The hard part of this site is that it asks for two kinds of chemistry at once. Greasy side chains on the target's strands need to be covered, yet they sit among positive charges and stretches of backbone that can hydrogen-bond to a partner. A binder has to bury the first without leaving the others unsatisfied. The target is an acetyltransferase-like isoleucine patch superfamily enzyme from Alphaproteobacteria, and the sequence used may be one domain of it. Nothing here was made or tested in a lab: structures and binding effects alike are computed predictions.

Target sequence: MKGVKVRDRVICDGLSPSIGTAGLLELGSRTSFRGKRRRTRLGAADGATLRIGDRCFINSGTVIEASSRIEIGSRTKIGDEVLILDSNYHEVSEGAGVKSAPIAIGRNVWIGNRAIILPGVSVGDHSVIAAGSVVTRDVPARAVVAGNPARVVRDVACSDTYVRP

Starting binder, 75 residues: MKKRYVILYLSDQEYGMEIARNEDELSKALEKLFNSDPPNLELIVYEIADDDEIAKAKKSFPERKKAYEERRRRR

A model of the two together, with the target as the first chain:
């Protein structure tokens, strides 16, 4: 499977995203991108999938590159210059190979500016990733995490149907 | 039967309507469109259930273009 699929409507404020689709890229309905001076970058390597859900917002300069699989749930908002990369691209230890592991980001998540999401991380629904955080481990649903490495700093109180304005 | 699509795009530099006769045509058109970096792009894609929807899309396009131009003036 490869190529670009759009479920309905995409809106760009400024520059449109730069696309690389050796694999599959799916964009949900009413997902929007902002590109003020720096384009977002969306890519899926051969055999990989990048799926972005409905009504997401992705801000300027953010890079999302799938080497295996990256999924982002509906209504998730992603800030400026965020890095979401499911591969280290280089072998860490001799003979270990290049590590890739899927990233799953839930629905109604807020990812702050310049956050970095590492391979293999799952981020639960309704969570907040504070600006500048480096997320090395799974984030529970309804959690606020911050720091490098990110740690849970408090809970988010909301219903299952809550949508951040 | 292969799925067919209307691609409707509006931007500050260009606007148009295209018919993609299969998913492969759709994907190639979308990748080209995004990578040409049209400013303030509004993109609408929908699957065509029957040939009457093609005529409806063509007939409705002038109003969509007018609405886009109005939204841009307010910004």
């Amino acid at each position: 499977m490869k190529g670009v699929k759009v479920r309905d409507r995409v809106i760009c404020d400024g520059l449109s995203p730069s696309i690389g689709t050796a694999g599959l890229l799916e964009l949900g309905s009413r997902t929007s991108f902002r590109g003020k001076r720096r384009r977002t970058r969306l890519g899926a390597a051969d055999g990989a999938t990048l799926r972005i859900g409905d009504r997401c917002f992705i801000n300027s300069g953010t890079v999302i590159e799938a080497s295996s699989r990256i999924e982002i749930g509906s209504r998730t908002k992603i800030g400026d210059e965020v890095l979401i990369l499911d591969s280290n691209y280089h072998e860490v230890s001799e003979g270990a190979g290049v590590k890739s592991a899927p990233i799953a980001i839930g629905r109604n998540v807020w990812i702050g500016n310049r956050a970095i999401i590492l391979p293999g991380v799952s981020v639960g629904d309704h969570s907040v990733i504070a600006a500048g955080s480096v997320v090395t481990r799974d984030v529970p649903a309804r959690a606020v995490v911050a720091g490098n490495p990110a740690r849970v700093v408090r809970d988010v109180a909301c219903s299952d149907t809550y949508v951040r304005p | 039967m292969k799925k067919r699509y209307v691609i409707l795009y509006l931007s500050d530099q260009e606007y148009g309507m295209e018919i993609a006769r299969n998913e492969d045509e759709l994907s190639k058109a979308l990748e080209k469109l995004f990578n040409s970096d049209p400013p303030n792009l509004e993109l609408i894609v929908y699957e065509i259930a029957d040939d009457d929807e093609i005529a409806k899309a063509k007939k409705s396009f002038p109003e969509r273009k007018k609405a886009y131009e109005e939204r841009r003036r307010r910004r």

In the starting model, two parts of the binder did most of the work. Helix 1 set L30 and F34 against nonpolar target residues, including V4, V6, V10 and L27, with polar residues around them. The loop after it and strand 3 ran along the target's G3–S16 stretch, trading backbone hydrogen bonds with D8, V10, C12 and G14. Each step below was tried on the running best, so it's worth guessing each result before reading on.

**Step 1: F34→R, L41→T, R71→M**

F34, in helix 1, packed on target V10, P17, I19 and L27, and its backbone hydrogen-bonded to S16 and R39. L41, in the loop, packed on C12 and paired with it backbone to backbone. R71, in helix 2, had no steady contact. For F34→R, L41→T and R71→M together, the model expected binding to fall, and by a lot. It no longer settled on a trustworthy placement, so there were no new contacts to read. A likely factor is the charged arginine replacing an aromatic ring in a nonpolar pocket, though the three mutations weren't separated. The start stayed the running best.

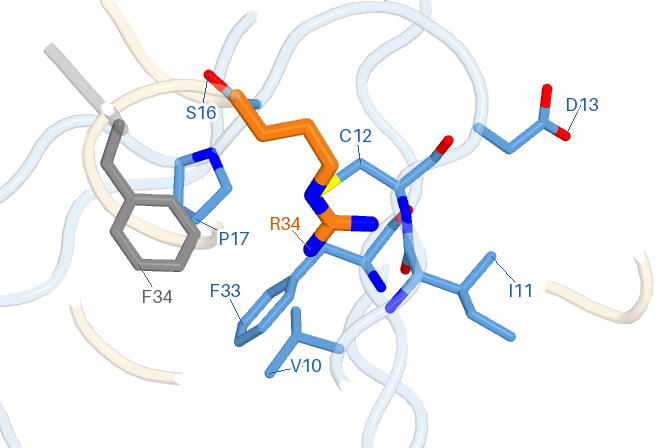
F34→R laid onto the earlier design's pose, with the old side chain gray, the new one orange and target residues including V10, S16 and P17 blue. Throughout, dashed lines are the polar contacts of just the one model drawn; the text goes by what most predictions agree on, which may be fewer bonds.

**Step 2: L30→H, F34→L, N35→K**

All three positions are in helix 1. L30 packed on target V4 and V6, F34 filled the pocket described above, and N35 packed on I19 while its side chain hydrogen-bonded to I19's backbone. What was modeled in this case was L30→H, F34→L and N35→K, and the trio appeared to impair predicted binding badly. The pose was again too uncertain to give contacts. Swapping nonpolar L30 for a more polar histidine may have hurt, but any of the three could be to blame. The start carried on.

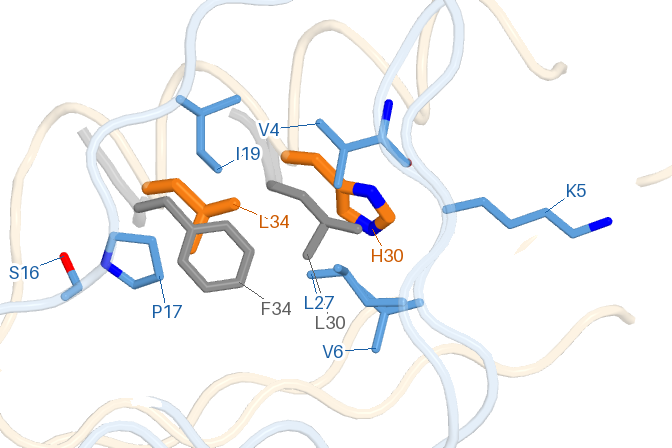
F34→L and L30→H, drawn with target residues V4, K5, V6, S16, P17, I19 and L27.

**Step 3: L30→K**

This was a single mutation at L30, the helix 1 leucine resting on target V4 and V6. Mutation: L30→K | predicted binding call: strongly weakened relative to the running best. The model gave no reliable interface for the variant. The plausible reading is that lysine puts a positive charge against two valines, with the target's own positive K5 close by. With nothing else changed, the predicted loss belongs to this mutation. The start remained the running best.

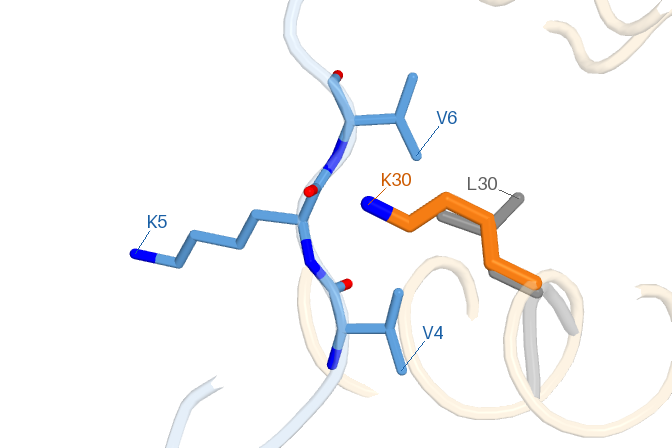
L30→K laid onto the earlier design's pose, beside target residues V4, K5 and V6.

**Step 4: L30→F**

Same position, but now the replacement was nonpolar and larger. The sequence containing L30→F bound the target more loosely in the model, a plain loss rather than a drastic one. F30 still packed on target V4 and V6 and added K5. Elsewhere, though, E31 lost its hydrogen bond to T21, D37 lost one to S16, and L43 stopped packing on V10. My inference is that the ring's extra size shifted its neighbors enough to cost more than it gained. The mutation was dropped.

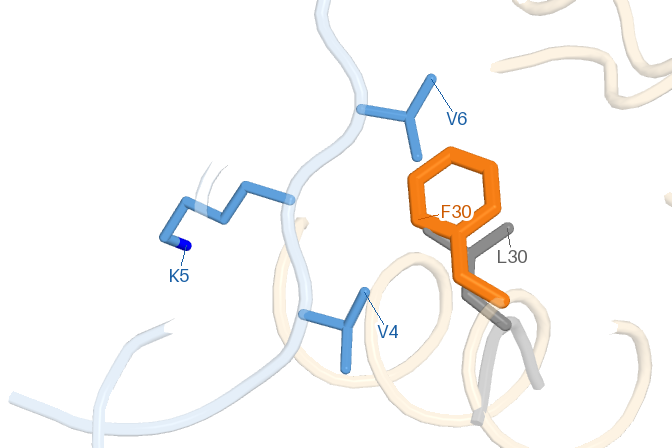
L30→F beside target residues V4, K5 and V6.

**Step 5: N40→M, E42→P**

N40, in the loop, bonded to target G14 twice over, through its backbone and through its side chain. E42, at the beginning of strand 3, packed on I11. Relative to the running best, N40→M with E42→P made the binder a much poorer predicted binder of the target. No dependable pose came back. Methionine can't replace asparagine's side-chain hydrogen bond, and proline is a poor fit in a strand, so either mutation could account for the loss. The start was kept.

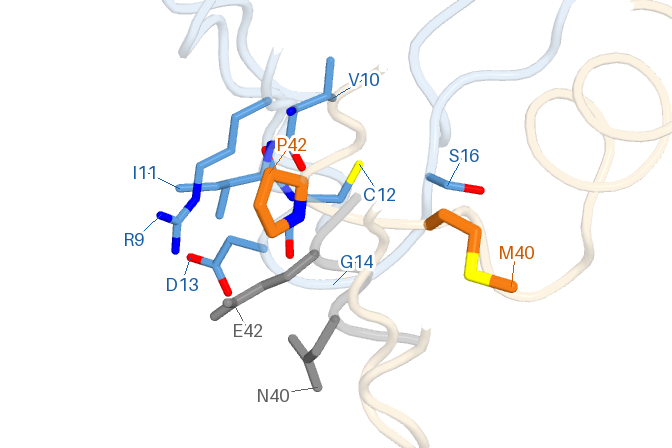
N40→M and E42→P laid onto the earlier design's pose, near target residues R9 through G14 and S16.

**Step 6: L43→Y**

L43, in strand 3, packed on target V6 and V10, while its backbone paired with V10's. For L43→Y, the model expected binding to fall steeply. It couldn't place the variant with confidence, so whether the backbone pairing survived is unknown. Tyrosine is bulkier than leucine and carries a polar hydroxyl, and that probably suits a spot between two valines poorly. The start stayed in place.

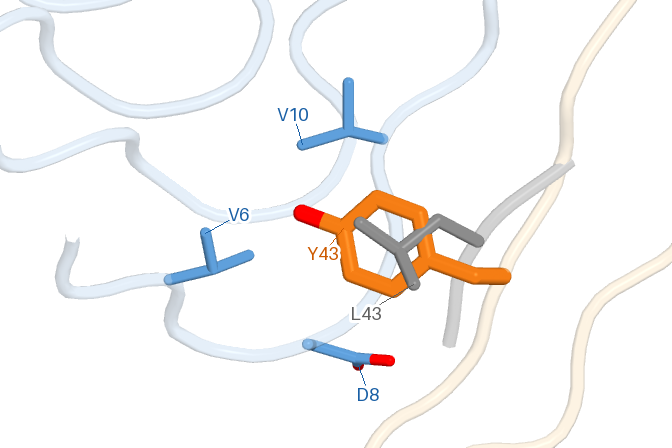
L43→Y beside target residues V6, D8 and V10.

**Step 7: D37→L, N40→T**

D37, in the loop, formed a salt bridge with target R39, hydrogen-bonded to S16 and packed on L15. N40 held G14 as before. What was modeled in this case was D37→L plus N40→T, and the pair appeared to impair predicted binding severely. No contacts could be trusted. Leucine has no charge to offer R39, which is a reasonable suspect, but N40 changed too and the two effects can't be split. The start carried forward.

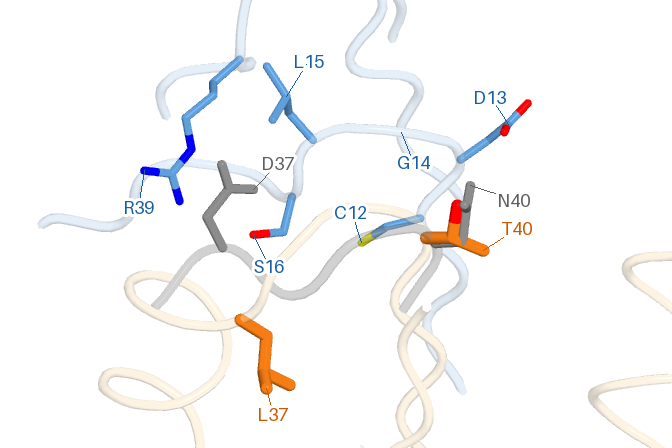
D37→L and N40→T, drawn with target residues C12, D13, G14, L15, S16 and R39.

**Step 8: P38→E, L41→A, I44→M**

P38, in the loop, made only glancing contact with target G14 and S16. L41 packed on and paired with C12, and I44, in strand 3, packed on R9. Mutation: P38→E, L41→A, I44→M | predicted binding call: weakened relative to the running best. M44 kept its packing on R9, and A41 kept the backbone pairing but lost the packing on C12. E38 touched nothing steadily, while N35 and D37 each lost contacts. Alanine's smaller side chain may explain part of this, but the three weren't isolated. The start stayed.

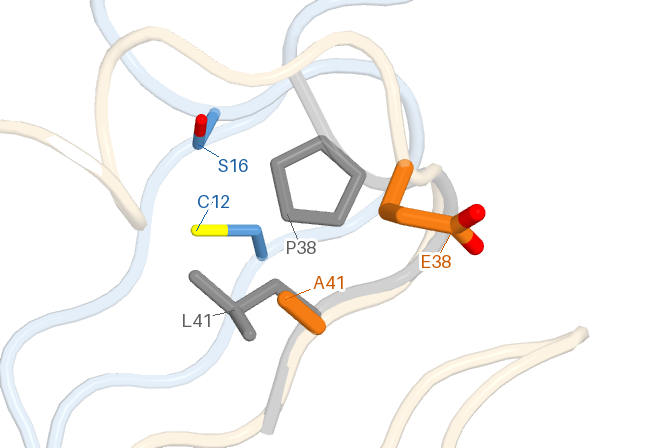
L41→A and P38→E beside target residues C12 and S16.

**Step 9: P38→L, L43→W**

P38 lay loosely near target G14 and S16, and L43 sat over V6 and V10. The sequence containing P38→L and L43→W bound the target more loosely by prediction, a plain loss. The pose was too uncertain to show what either new residue touched. Tryptophan is far larger than leucine, so crowding in strand 3 is a fair guess, although P38→L may have contributed. The start remained the running best.

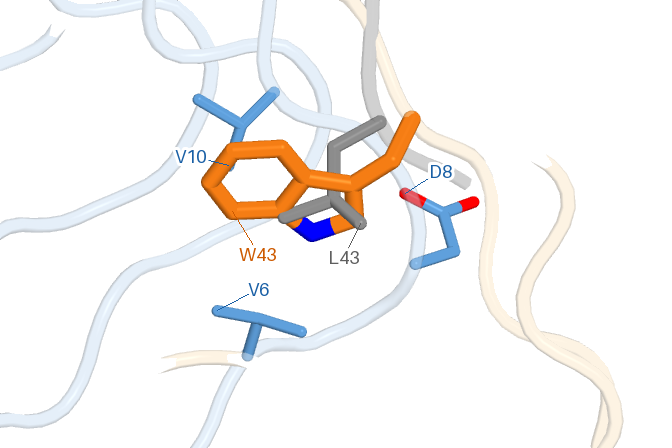
L43→W beside target residues V6, D8 and V10.

**Step 10: E23→P**

E23, in helix 1, had one listed job, a salt bridge with target K5. Relative to the running best, E23→P made the binder an equivalent predicted binder of the target. P23 had no steady contact, so the salt bridge was gone and little else seemed to follow. That suggests this charge pair added little to the predicted binding. With no gain to bank, the mutation wasn't carried forward.

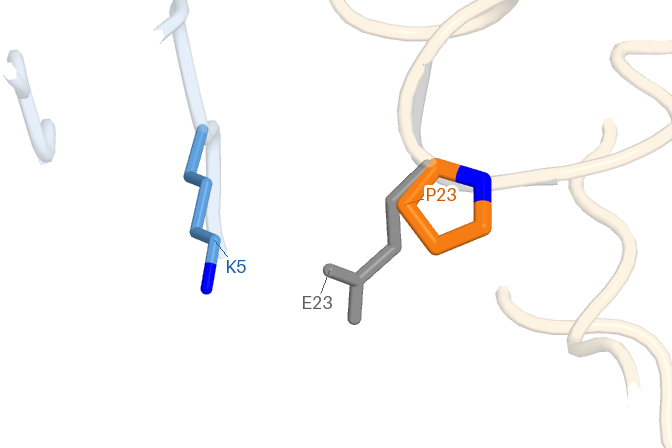
E23→P beside target residue K5.

**Step 11: P38→Q**

Here P38, the loop residue brushing target G14 and S16, was mutated alone. For P38→Q, the model expected binding to rise, a plain improvement. Q38 itself still only grazed G14. Further away, L30 began packing on K5 and R75 formed a salt bridge with D13, while E31 lost its bond to T21 and D37 lost contacts with L15 and S16. The new charge pair may have helped, but Q38's own contacts don't explain the gain. The design with Q38 became the running best.

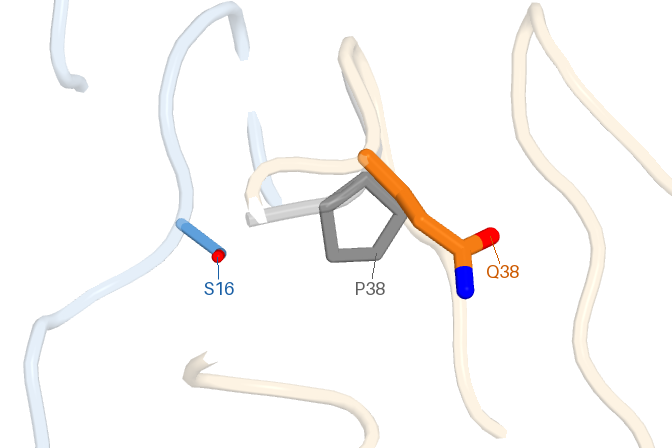
P38→Q beside target residue S16.

**Step 12: M17→I**

M17 is in strand 2 and had no steady contact with the target. What was modeled in this case was M17→I, and it appeared to leave predicted binding to the target unaffected. I17 made no steady contact either. A swap of one nonpolar residue for another, away from the interface, gave the model little to respond to. The Q38 design stayed as it was.

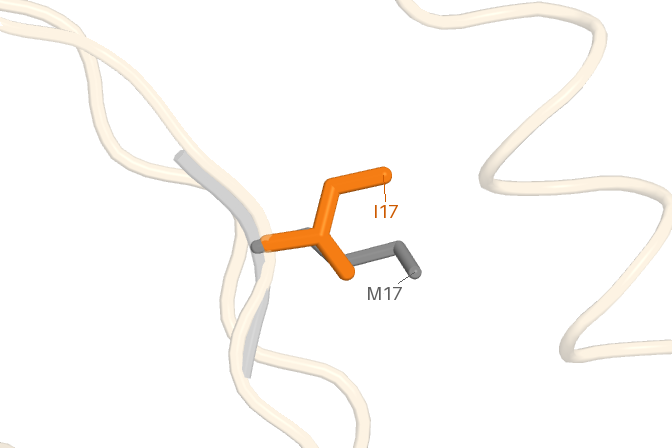
M17→I, with no target residue close enough to be drawn.

**Step 13: S27→D, E31→A, R75→I**

S27, in helix 1, packed on target G3, and its side chain hydrogen-bonded to V4's backbone. E31 packed on I19, and R75 held the salt bridge with D13. Mutation: S27→D, E31→A, R75→I | predicted binding call: far weaker relative to the running best. No confident interface came out. Isoleucine can't form a salt bridge with D13, which is one likely cost, but all three positions had contacts to lose and the blame can't be assigned. The Q38 design was kept.

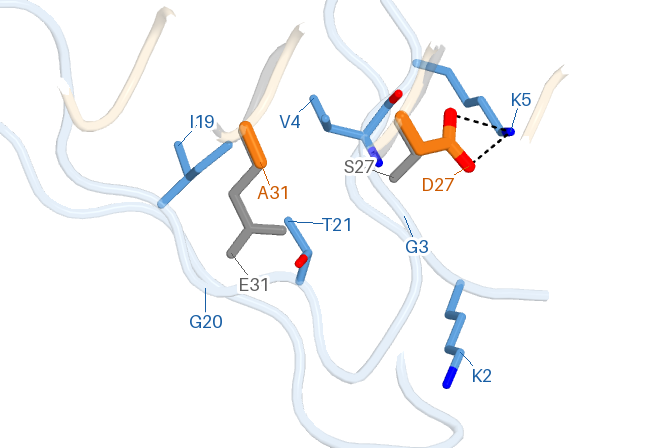
S27→D and E31→A, near target residues including G3, V4, I19 and T21.

**Step 14: S27→Q**

S27 was mutated alone, from a small polar residue to a longer one. The sequence containing S27→Q bound the target more loosely in the model, by a plain margin. Q27 kept the hydrogen bond to V4's backbone and packed on both G3 and V4. But L30 lost its packing on K5 and V6, and E31 lost I19 while regaining T21. The longer side chain probably displaced better-placed neighbors. The Q38 design continued.

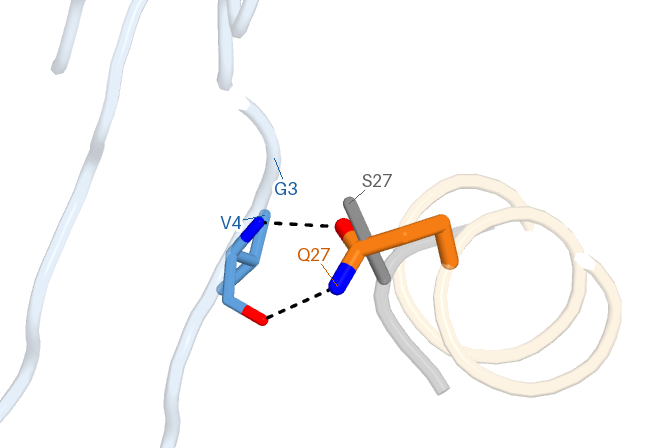
S27→Q beside target residues G3 and V4.

**Step 15: P39→L**

P39, in the loop, barely met target G14. Relative to the running best, P39→L made the binder an equivalent predicted binder of the target. L39 now packed on G14 and L15, and S36 gained a backbone hydrogen bond to R39, but L30 lost its packing on K5. Leucine offered more nonpolar surface than proline, yet the gains and the loss seem to have roughly cancelled. It wasn't carried forward.

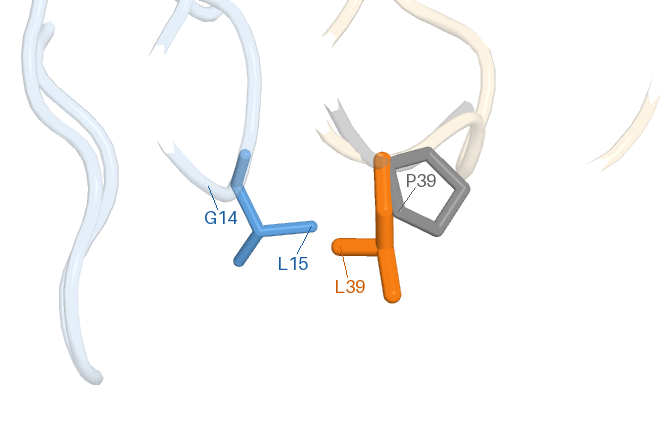
P39→L beside target residues G14 and L15.

**Step 16: L43→R**

By now L43's listed contact was its backbone pairing with target V10. For L43→R, the model expected binding to fall sharply. R43 kept that pairing and even added a side-chain hydrogen bond to S16. Against that, F34 lost its backbone bond to S16, N35 stopped packing on I19 and L30 let go of K5. A long, charged side chain probably sits badly in this largely nonpolar neighborhood. The Q38 design stayed the running best.

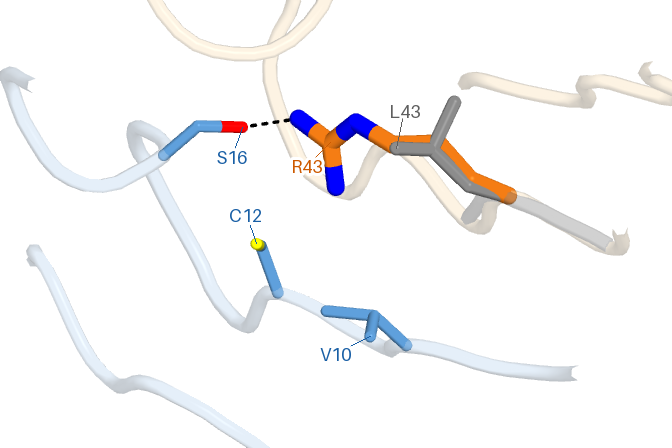
L43→R beside target residues V10, C12 and S16.

**Step 17: N40→L, L41→V, R75→I**

N40 held target G14 through backbone and side chain, L41 packed on and paired with C12, and R75 bridged to D13. What was modeled in this case was N40→L, L41→V and R75→I, and the set appeared to impair predicted binding heavily. L40 packed on S16 but had lost both bonds to G14. V41 kept only its backbone pairing, and I75 touched nothing steadily. Giving up polar and charged contacts for nonpolar ones is the likely problem, though no single mutation can be blamed. The Q38 design was retained.

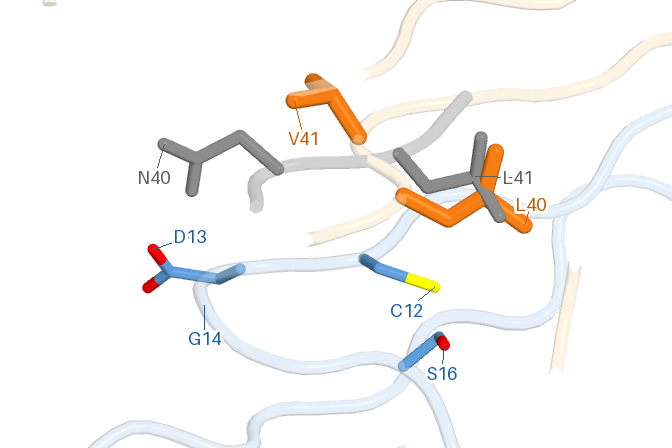
L41→V and N40→L beside target residues C12, D13, G14 and S16.

**Step 18: P39→L, R64→E**

P39→L returned, now paired with a change at R64, a helix 2 residue with no steady contact. Mutation: P39→L, R64→E | predicted binding call: improved relative to the running best. E64 formed a salt bridge with target R9, L39 packed on L15, and S36 again bonded to R39 through its backbone. Since P39→L alone had been neutral on the same parent, the gain probably depended on R64→E, which put a negative charge where R9 could pair with it. Both mutations were carried forward.

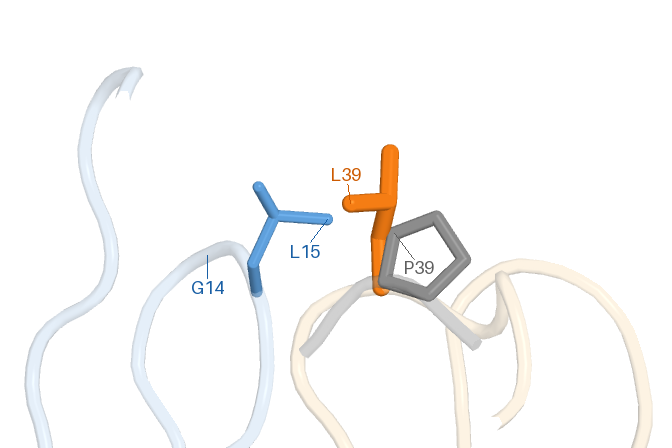
P39→L beside target residues G14 and L15.

**Step 19: D12→S, E31→Q, L43→I**

D12, in a loop, had no steady contact. E31 packed on target I19, and L43 paired with V10 through its backbone. The sequence containing D12→S, E31→Q and L43→I bound the target more tightly by prediction, a plain improvement. Q31 packed on V4 as well as I19, I43 kept the backbone pairing, and S12 still touched nothing. L30 regained K5, while R72 formed a salt bridge with D13 and a side-chain hydrogen bond to C12's backbone. Uncharged Q31 may suit V4 and I19 better than glutamate did, but the trio wasn't separated. All three mutations were kept.

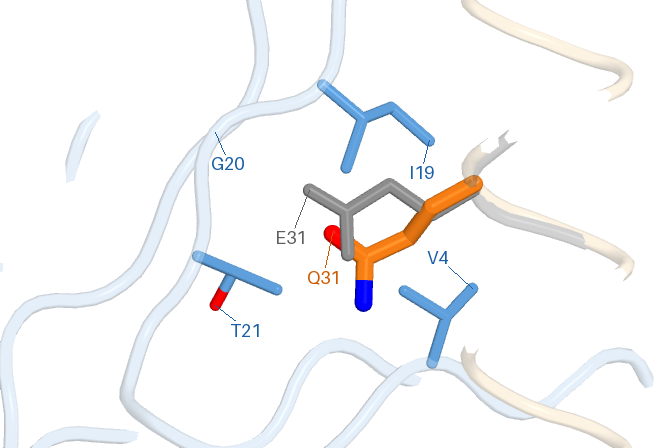
E31→Q beside target residues V4, I19, G20 and T21.

That last design was the best overall, and it was predicted to bind far better than the start. It carries D12→S, E31→Q, P38→Q, P39→L, L43→I and R64→E.

Final sequence: MKKRYVILYLSSQEYGMEIARNEDELSKALQKLFNSDQLNLEIIVYEIADDDEIAKAKKSFPEEKKAYEERRRRR

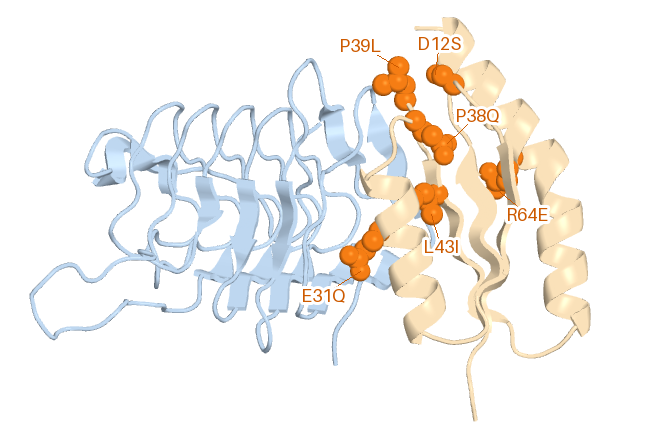
The whole final complex, with the target pale blue, the binder pale orange and the side chains that differ from the start shown as orange spheres.

**What this target wants from a binder**

The predictions favor a nonpolar core on helix 1. L30 is the best-supported position: lysine there was costly on its own, and even phenylalanine lost ground, so leucine's size seems to matter as well as its greasiness. F34 looks like a good fit for the pocket around V10, P17, I19 and L27, though its replacements were only tried alongside other mutations. At S27, keep the side chain small and polar, since glutamine lost out even with its hydrogen bond intact.

In strand 3, position 43 favors a modest aliphatic residue. Tyrosine and arginine each failed alone, tryptophan failed in a pair, and isoleucine was accepted within a winning trio. In the loop, keep N40 for G14 and L41 for C12. Every set that changed either one lost, though neither was tested alone. Glutamine at 38 helped by itself, for reasons the contacts leave unclear.

For charge, the predictions favor a negative residue on helix 2 facing R9 and a positive one near D13, with some doubt because those changes came in combinations. Not every salt bridge pays, however: losing E23's link to K5 cost nothing noticeable. The main things to avoid are charge or excess bulk against the valines, and giving up hydrogen bonds to the target's backbone for a little extra nonpolar contact.